# Fitting a minibinder to a helix-and-strand surface of a NIPSNAP protein

This site mixes aromatic rings with acidic and basic side chains, spread over helices and neighbouring strands. A binder has to cover the greasy parts without leaving the polar groups stripped of water and short of partners. The target is a NIPSNAP protein from Roseobacteraceae, and the binder is a helical miniprotein of 70 residues.

Target sequence: MISCTVRYEIDPDKLPEFEIYAKAWLHLVVKLGGIHHGYHMPHEGPNDIAYCHFSFASLADYEAYRAKMWDDPECLRAYEHAKATKCIRRYDRSFTKPMFNGATVDELGL

Starting binder: SMSPEELREGVLRFARRNGYSEAHAQELADALTGKRPDYKKLKFFALEADMNEEDRPLLEAVEELIERLR

Predicted starting complex, target first:
Amino acid sequence: MISCTVRYEIDPDKLPEFEIYAKAWLHLVVKLGGIHHGYHMPHEGPNDIAYCHFSFASLADYEAYRAKMWDDPECLRAYEHAKATKCIRRYDRSFTKPMFNGATVDELGL
Amino acid sequence: SMSPEELREGVLRFARRNGYSEAHAQELADALTGKRPDYKKLKFFALEADMNEEDRPLLEAVEELIERLR
Repeated sequence: MISCTVRYEIDPDKLPEFEIYAKAWLHLVVKLGGIHHGYHMPHEGPNDIAYCHFSFASLADYEAYRAKMWDDPECLRAYEHAKATKCIRRYDRSFTKPMFNGATVDELGL
Repeated sequence: SMSPEELREGVLRFARRNGYSEAHAQELADALTGKRPDYKKLKFFALEADMNEEDRPLLEAVEELIERLR
């Protein structure tokens, strides 16, 4: 299993616009074969930093997801929304492997 | 100014940083800097690169190359 964390620097005056973007990707990641773990919006600390996390069963599945995005008009519309609204100023992607291959507490017998 | 070769290498670095497979990174680079323009890939790249200030110089250089080749 491989996980992706995206750290967003957002425009804090455009949180509703970012929520539209986030709702789109909550659906699109799943549509294209992934598991979305959700978005974490600012509460205390910096007012302009958000995170999301999602996973794929393998690096090959993630790479297939990237290729499918080129042909998906909903993915294109989500990116067009971000450009039009400028709700995202910057992002960074990090790729990690979940500890215990993402096993739950029940699966680990804890 | 960037040569087409330097620009191609920049596109490959962008693609690899975003998790493209090597094959798909080469496809993107071919579509943006090479012999087979693909305006769907250009549009997608432009939208993704525009969200990151650090990638805007690369985007501008790609757009300039494509404009000169029209």

All structures and outcomes here come from computation, with nothing measured at the bench. Each mutant is made from the running best, initially the starting binder. Changed residues always belong to the binder, and their contact partners to the target.

## G19Y, Y20E and K40M

In the loop after helix 1, Gly19 only grazes the target, while Tyr20 hydrogen-bonds to Arg66 and rests against it and Trp70. Lys40, in helix 3, forms a salt bridge with Asp71. In silico, affinity declines relative to the running best. Tyr19 now lies on Arg66, Glu20 moves to Leu59 and Phe95, and Met40 hardly reaches Trp70. The lost polar pairings may contribute.

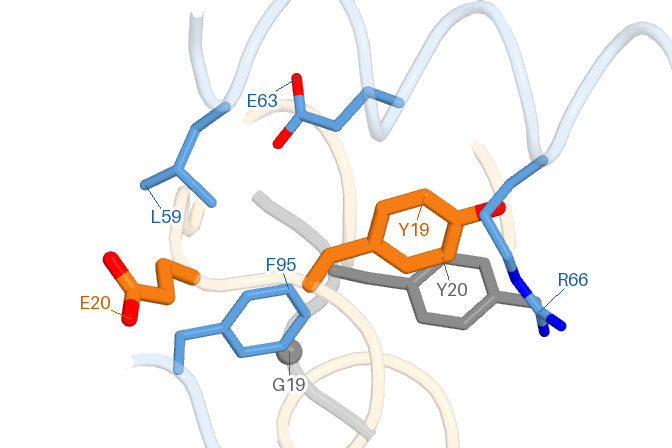
Y20E and G19Y near target Leu59, Arg66 and Phe95, with the old binder laid onto the new pose; old side chains are gray, new ones orange and target residues blue. Here and below, any dashes link polar atoms that lie close in one sampled model; the text follows the consensus of the predictions, so the two can differ.

## F44V

Phe44, in helix 3, nestles among target Met69, Trp70 and Tyr79. F44V is predicted to make the design bind worse. Valine keeps only Trp70, so in this background it probably underfills the hydrophobic patch.

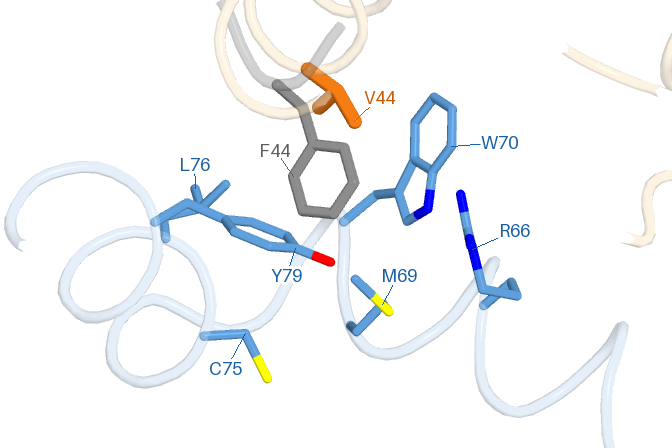
F44V beside target Met69, Trp70 and Tyr79.

## Y20R, F44Y and N52T

Consider Y20R, F44Y and N52T together. Tyr20 and Phe44 both touch target Trp70, while loop residue Asn52 lies against Arg90 and hydrogen-bonds to the Tyr91 backbone. Predicted affinity is sharply lowered. No reliable binding arrangement emerges, so contacts cannot tell us which change is responsible.

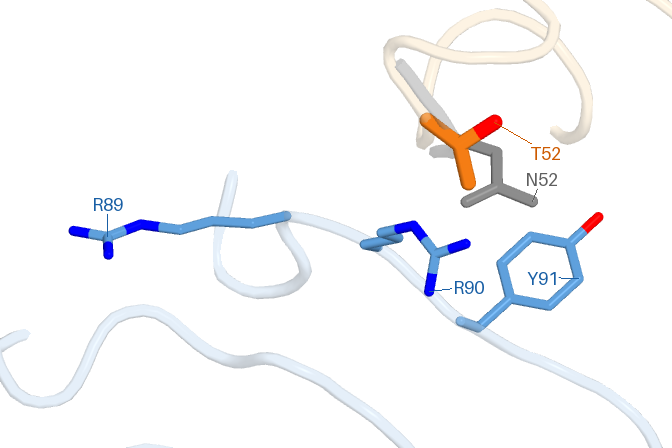
N52T near target Arg89, Arg90 and Tyr91, with the mutant laid onto the earlier design's pose.

## M51L

Met51, at the end of helix 3, touches target Tyr79, Ala82 and Tyr91 and shares a backbone hydrogen bond with Arg90. By the model's reckoning, M51L is a weaker binder than the running best. Leucine keeps the packing partners but loses that bond, perhaps because its branched side chain seats the backbone differently in this setting.

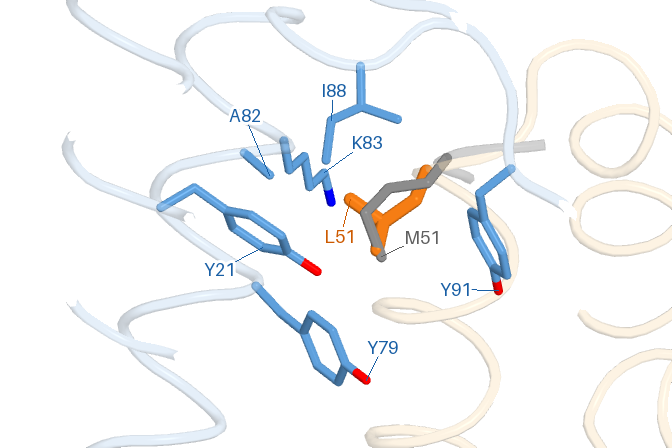
M51L among target Tyr79, Ala82 and Tyr91.

## K40M

Here Lys40, the partner of target Asp71, becomes methionine on its own. This mutant is one to drop, as it is expected to bind worse. Met40 finds no lasting contact, which suggests that nothing here repays the lost salt bridge.

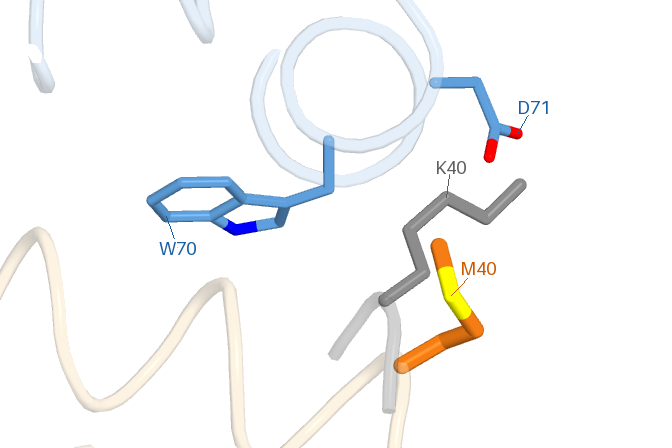
K40M beside target Trp70 and Asp71.

## K40V

The same lysine, paired with Asp71, now becomes a short, branched valine. K40V seems to diminish predicted affinity. Valine also fails to settle against the target, again apparently giving up a charge pair without compensation.

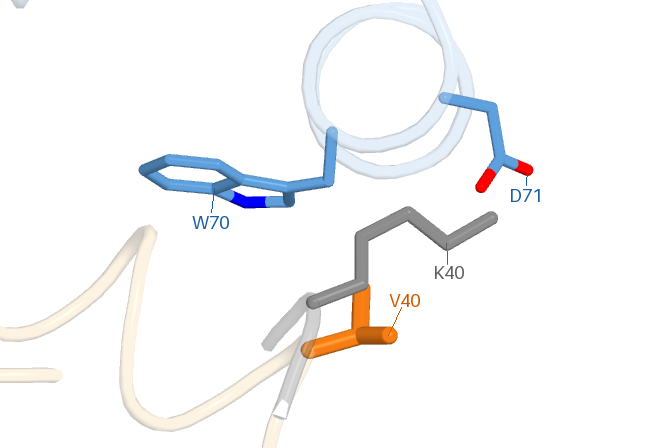
K40V beside target Trp70 and Asp71.

## E48R

Glu48, in helix 3, bridges target Arg66 and Arg93 and hydrogen-bonds to Tyr79. In silico, the E48R mutant's affinity falls far below the running best. The binder can no longer be placed with confidence, plausibly because a positive charge now faces the arginines.

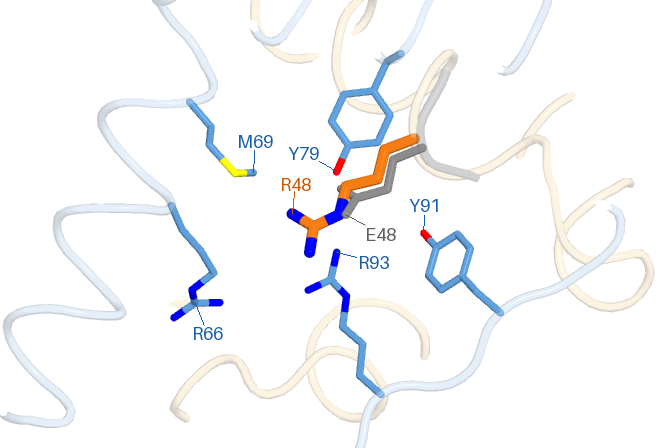
E48R near target Arg66, Tyr79 and Arg93.

## N18L, M51D and N52D

Asn18, in helix 1, hydrogen-bonds to target Tyr62, Tyr91 and Arg93, while Met51 and Asn52 hold the strand at Arg90 and Tyr91. These changes are predicted to make the design bind much worse, and its position becomes uncertain. Leucine has no side-chain hydrogen bonds to offer, and aspartate is costly to bury among aromatic rings; either could contribute.

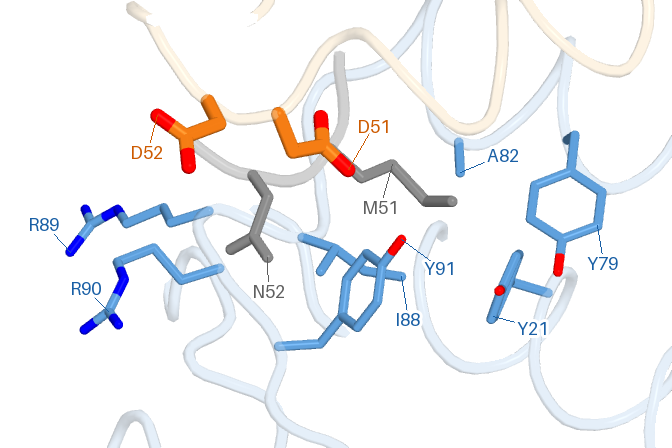
M51D and N52D near target Tyr79, Arg90 and Tyr91.

## E27R, L28S and K41F

Consider changing Glu27 and Leu28 in helix 2 and Lys41 in helix 3, all of which lean on target Trp70. Relative to the running best, computed affinity is lowered. Arg27 gains a salt bridge to target Glu63 and Phe41 stays on Trp70, but Ser28 disengages. Thinner cover on the tryptophan may outweigh the new charge pair.

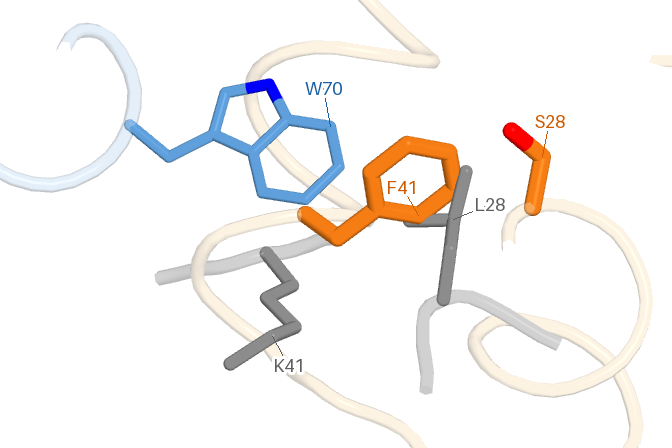
K41F and L28S around target Trp70.

## L47F

Leu47, in helix 3, lies along a target helix at Leu76, Tyr79, Glu80 and Lys83. By the model's reckoning, L47F is a weaker binder than the running best. The ring touches the same residues, but binder Met51 loses target Ala82. The extra bulk may prop the helices apart.

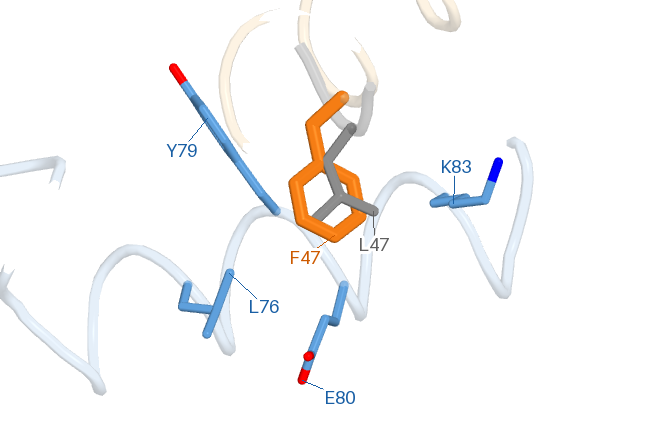
L47F against target Leu76, Tyr79, Glu80 and Lys83.

## H24S, K40M and E53P

His24, in helix 2, rests on target Ala67, Lys40 pairs with Asp71, and Glu53, at the start of helix 4, just brushes Arg89. This mutant is a keeper: it is predicted to bind better and becomes the running best.

Ser24 hydrogen-bonds to target Glu63, as binder Ser21 now does too. Pro53 sits against Arg90, while Met40 only skims Leu76. Since K40M alone fares worse, the gain probably involves the new hydrogen bonds or the proline, whose ring can stiffen the start of a helix, though neither is tested separately. All three changes carry forward.

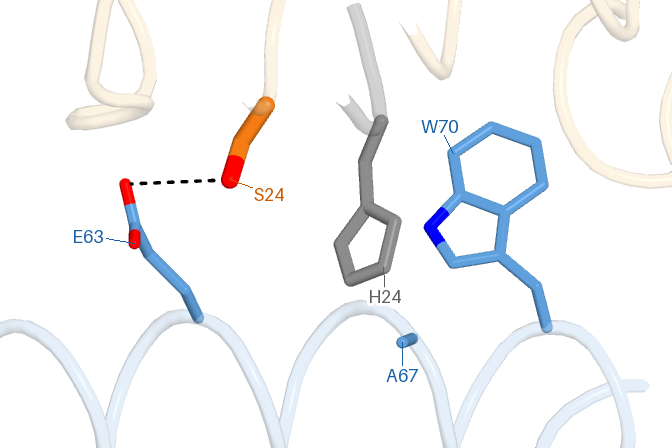
H24S near target Glu63, Ala67 and Trp70.

## L47A

In the new running best, Leu47 touches target Tyr79, Glu80 and Lys83. L47A seems to enhance modelled affinity, and it is carried forward. Alanine keeps those partners, while binder Phe14 and Leu32 reach target Trp70 and binder Asn18 regains a hydrogen bond to Tyr91. Taken with L47F, this suggests that a small side chain lets the whole binder settle more snugly.

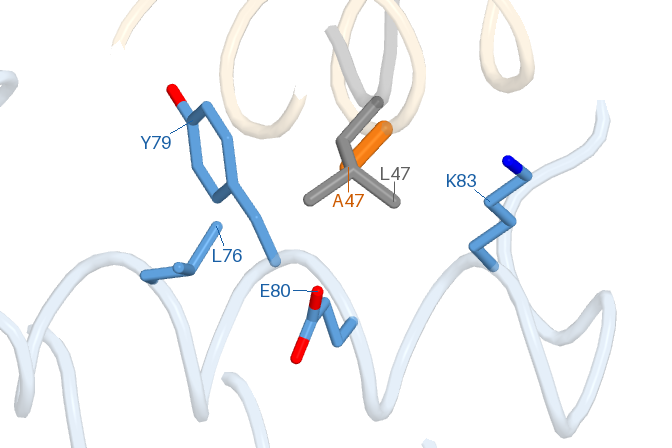
L47A against target Leu76, Tyr79, Glu80 and Lys83.

## E48L

Glu48 still bridges target Arg66 and Arg93, and now hydrogen-bonds to Tyr91. In silico, the E48L mutant's affinity declines steeply, and no dependable complex is found. Since both neutral and positive replacements fare badly, the arginines probably need a countercharge here.

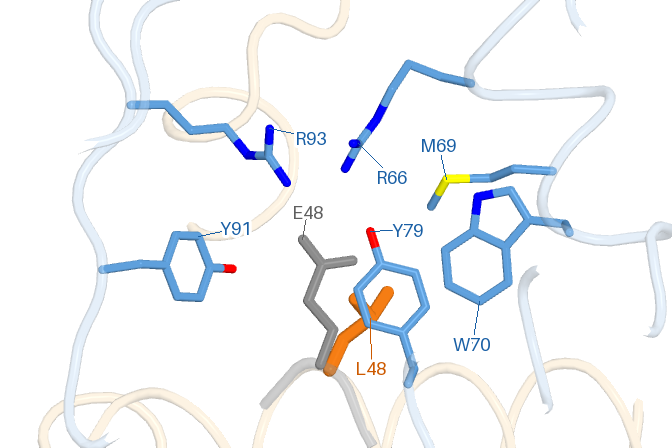
E48L near target Arg66, Tyr91 and Arg93.

## N18F, D50Q and P53Q

Asn18 hydrogen-bonds to target Tyr62, Tyr91 and Arg93. Asp50, in helix 3, touches Lys83 and pairs with Lys86, and Pro53 rests on Arg90. Together the changes are predicted to make the design bind far worse. Phe18 lies against Tyr91 and Arg93 without hydrogen bonds, Gln50 loses the salt bridge, and Gln53 merely grazes Arg89. Any of these losses could matter.

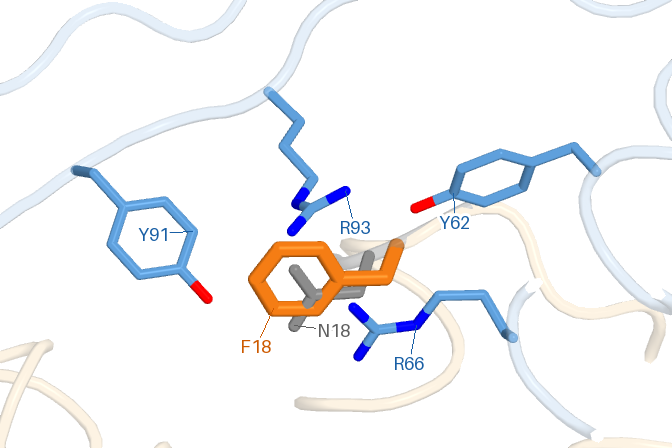
N18F among target Tyr62, Arg66, Tyr91 and Arg93.

## K43F, F45V and M51E

Consider three changes along helix 3. Lys43 touches target Leu76 and pairs with Glu80, Phe45 meets Trp70, and Met51 now sits among Tyr21, Tyr79, Ile88 and Tyr91. Predicted affinity is greatly lowered, with no trustworthy pose to inspect. A carboxylate in the methionine's hydrophobic pocket is one plausible cause, though the other changes may share the blame.

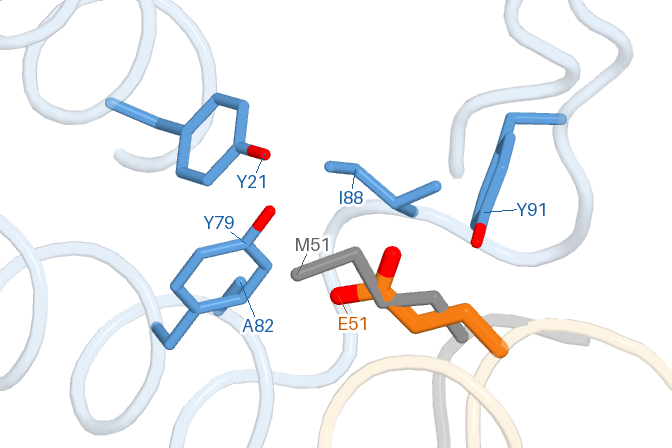
M51E among target Tyr21, Tyr79, Ile88 and Tyr91.

## D50E

Asp50, which touches target Lys83 and pairs with Lys86, grows by one methylene. By the model's reckoning, D50E is a much weaker binder than the running best. Glu50 keeps both interactions, although binder Met51 loses target Tyr21 and binder Arg56 loses its hydrogen bond to the Arg89 backbone. The longer side chain may nudge this region, but the contacts hardly explain so large an effect.

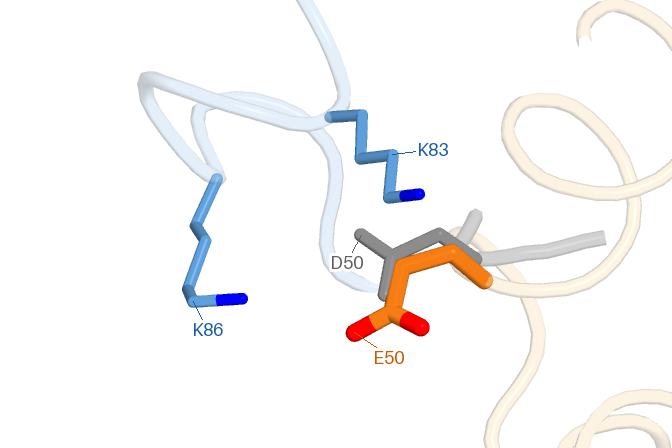
D50E beside target Lys83 and Lys86.

## L28I, F44Y and E54K

Leu28 touches target Trp70, Phe44 lies among Met69, Trp70, Cys75, Leu76 and Tyr79, and Glu54, in helix 4, pairs with Arg90. This mutant is dropped, being predicted to bind far worse. Ile28 and Tyr44 keep their predecessors' partners, while Lys54 brings a like charge close to Arg90. Repulsion is a reasonable suspect, but burying the tyrosine hydroxyl may also cost something.

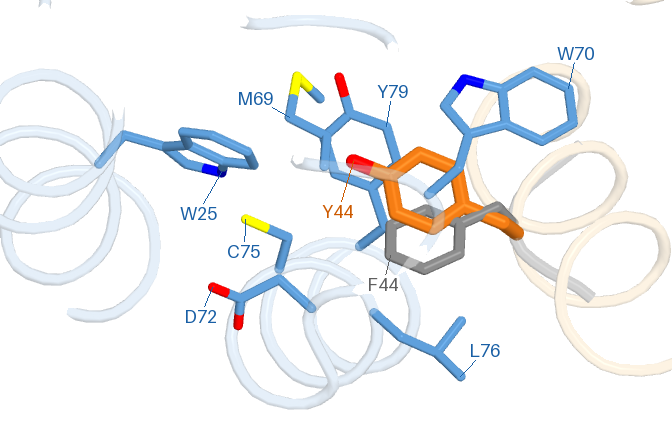
F44Y among target Met69, Trp70, Cys75, Leu76 and Tyr79.

## K41R

Lys41 lies on target Trp70 and now forms a salt bridge with Asp71. K41R seems to diminish computed affinity. Arginine keeps both interactions, so its own contacts offer no explanation. Binder Asp38 does come close to target Asp71, which may add repulsion.

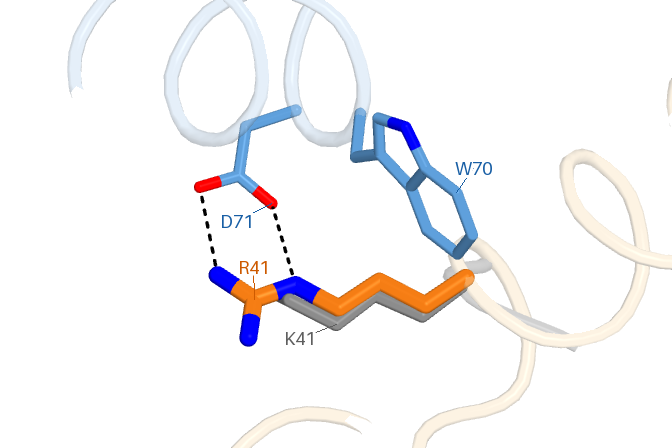
K41R beside target Trp70 and Asp71.

## F44V, M51L and L59S

Phe44 fills the patch beside target Trp70, Met51 occupies the tyrosine-lined pocket, and binder Leu59, in helix 4, has no regular partner. In silico, this mutant's affinity is about on par with the running best, which stays in place. Val44 reaches Trp70, Leu76 and Tyr79, Leu51 touches Tyr79, Ala82, Lys83 and Tyr91, and Ser59 remains off the interface. F44V and M51L each hurt the starting binder, so their cost apparently depends on context; the contacts do not reveal whether the retained changes or L59S compensate.

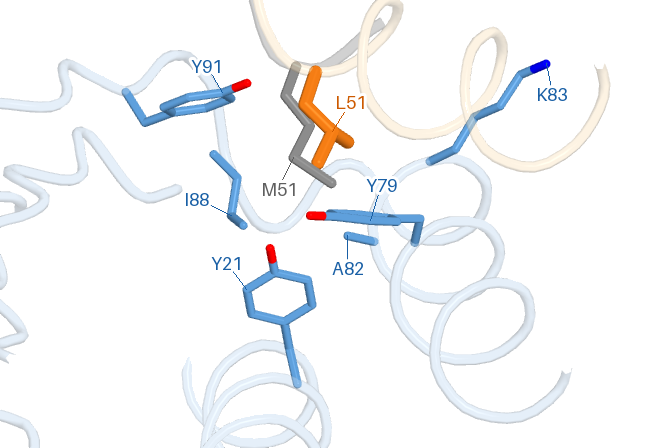
M51L among target Tyr79, Ala82, Lys83 and Tyr91.

## H24S, K40M, L47A and E53P together

The overall best design carries these four changes. It has a confidently modelled interface and is predicted to bind far better than the starting binder.

Final binder: SMSPEELREGVLRFARRNGYSEASAQELADALTGKRPDYMKLKFFAAEADMNPEDRPLLEAVEELIERLR

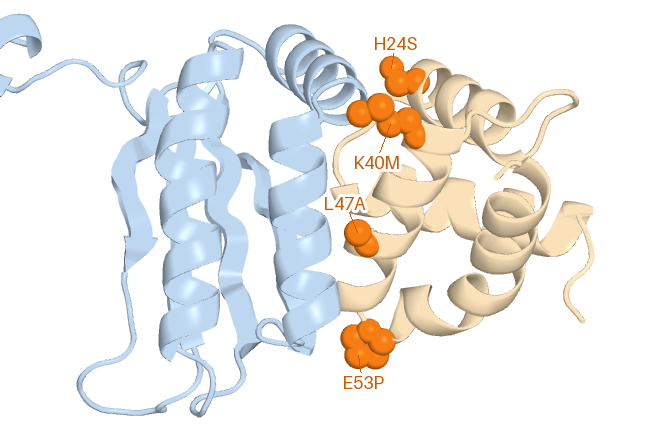
The final complex, with the target pale blue, the binder pale orange and the side chains that differ from the start as orange spheres.

## What this target wants from a binder

The predictions favor an interface built around binder helix 3, with Glu48 answering target Arg66 and Arg93. Binder Phe44 and Met51 supply hydrophobic packing on either side, although valine and leucine are tolerated there in one combination. Binder Phe14, Leu28, Leu32, Lys41 and Phe45 help enclose target Trp70. Position 47 does best small, with alanine ahead of leucine and phenylalanine behind it.

Around this core, the favored design places Asn18 against target Tyr91 and Arg93, serines at 21 and 24 against target Glu63, and Asn52 and Pro53 along the target strand. Its charges complement the rim: binder Lys41 and Lys43 meet target Asp71 and Glu80, and binder Asp50 and Glu54 meet target Lys86 and Arg90.

The predictions argue most directly against removing the acid at 48 or adding bulk at 47. Combined changes also cast doubt on acids at 51, hydrophobic residues at 18, tyrosine at 44 and lysine at 54. Even charge-preserving swaps at 41 and 50 lower predicted affinity, so side-chain length and shape appear to matter along with charge.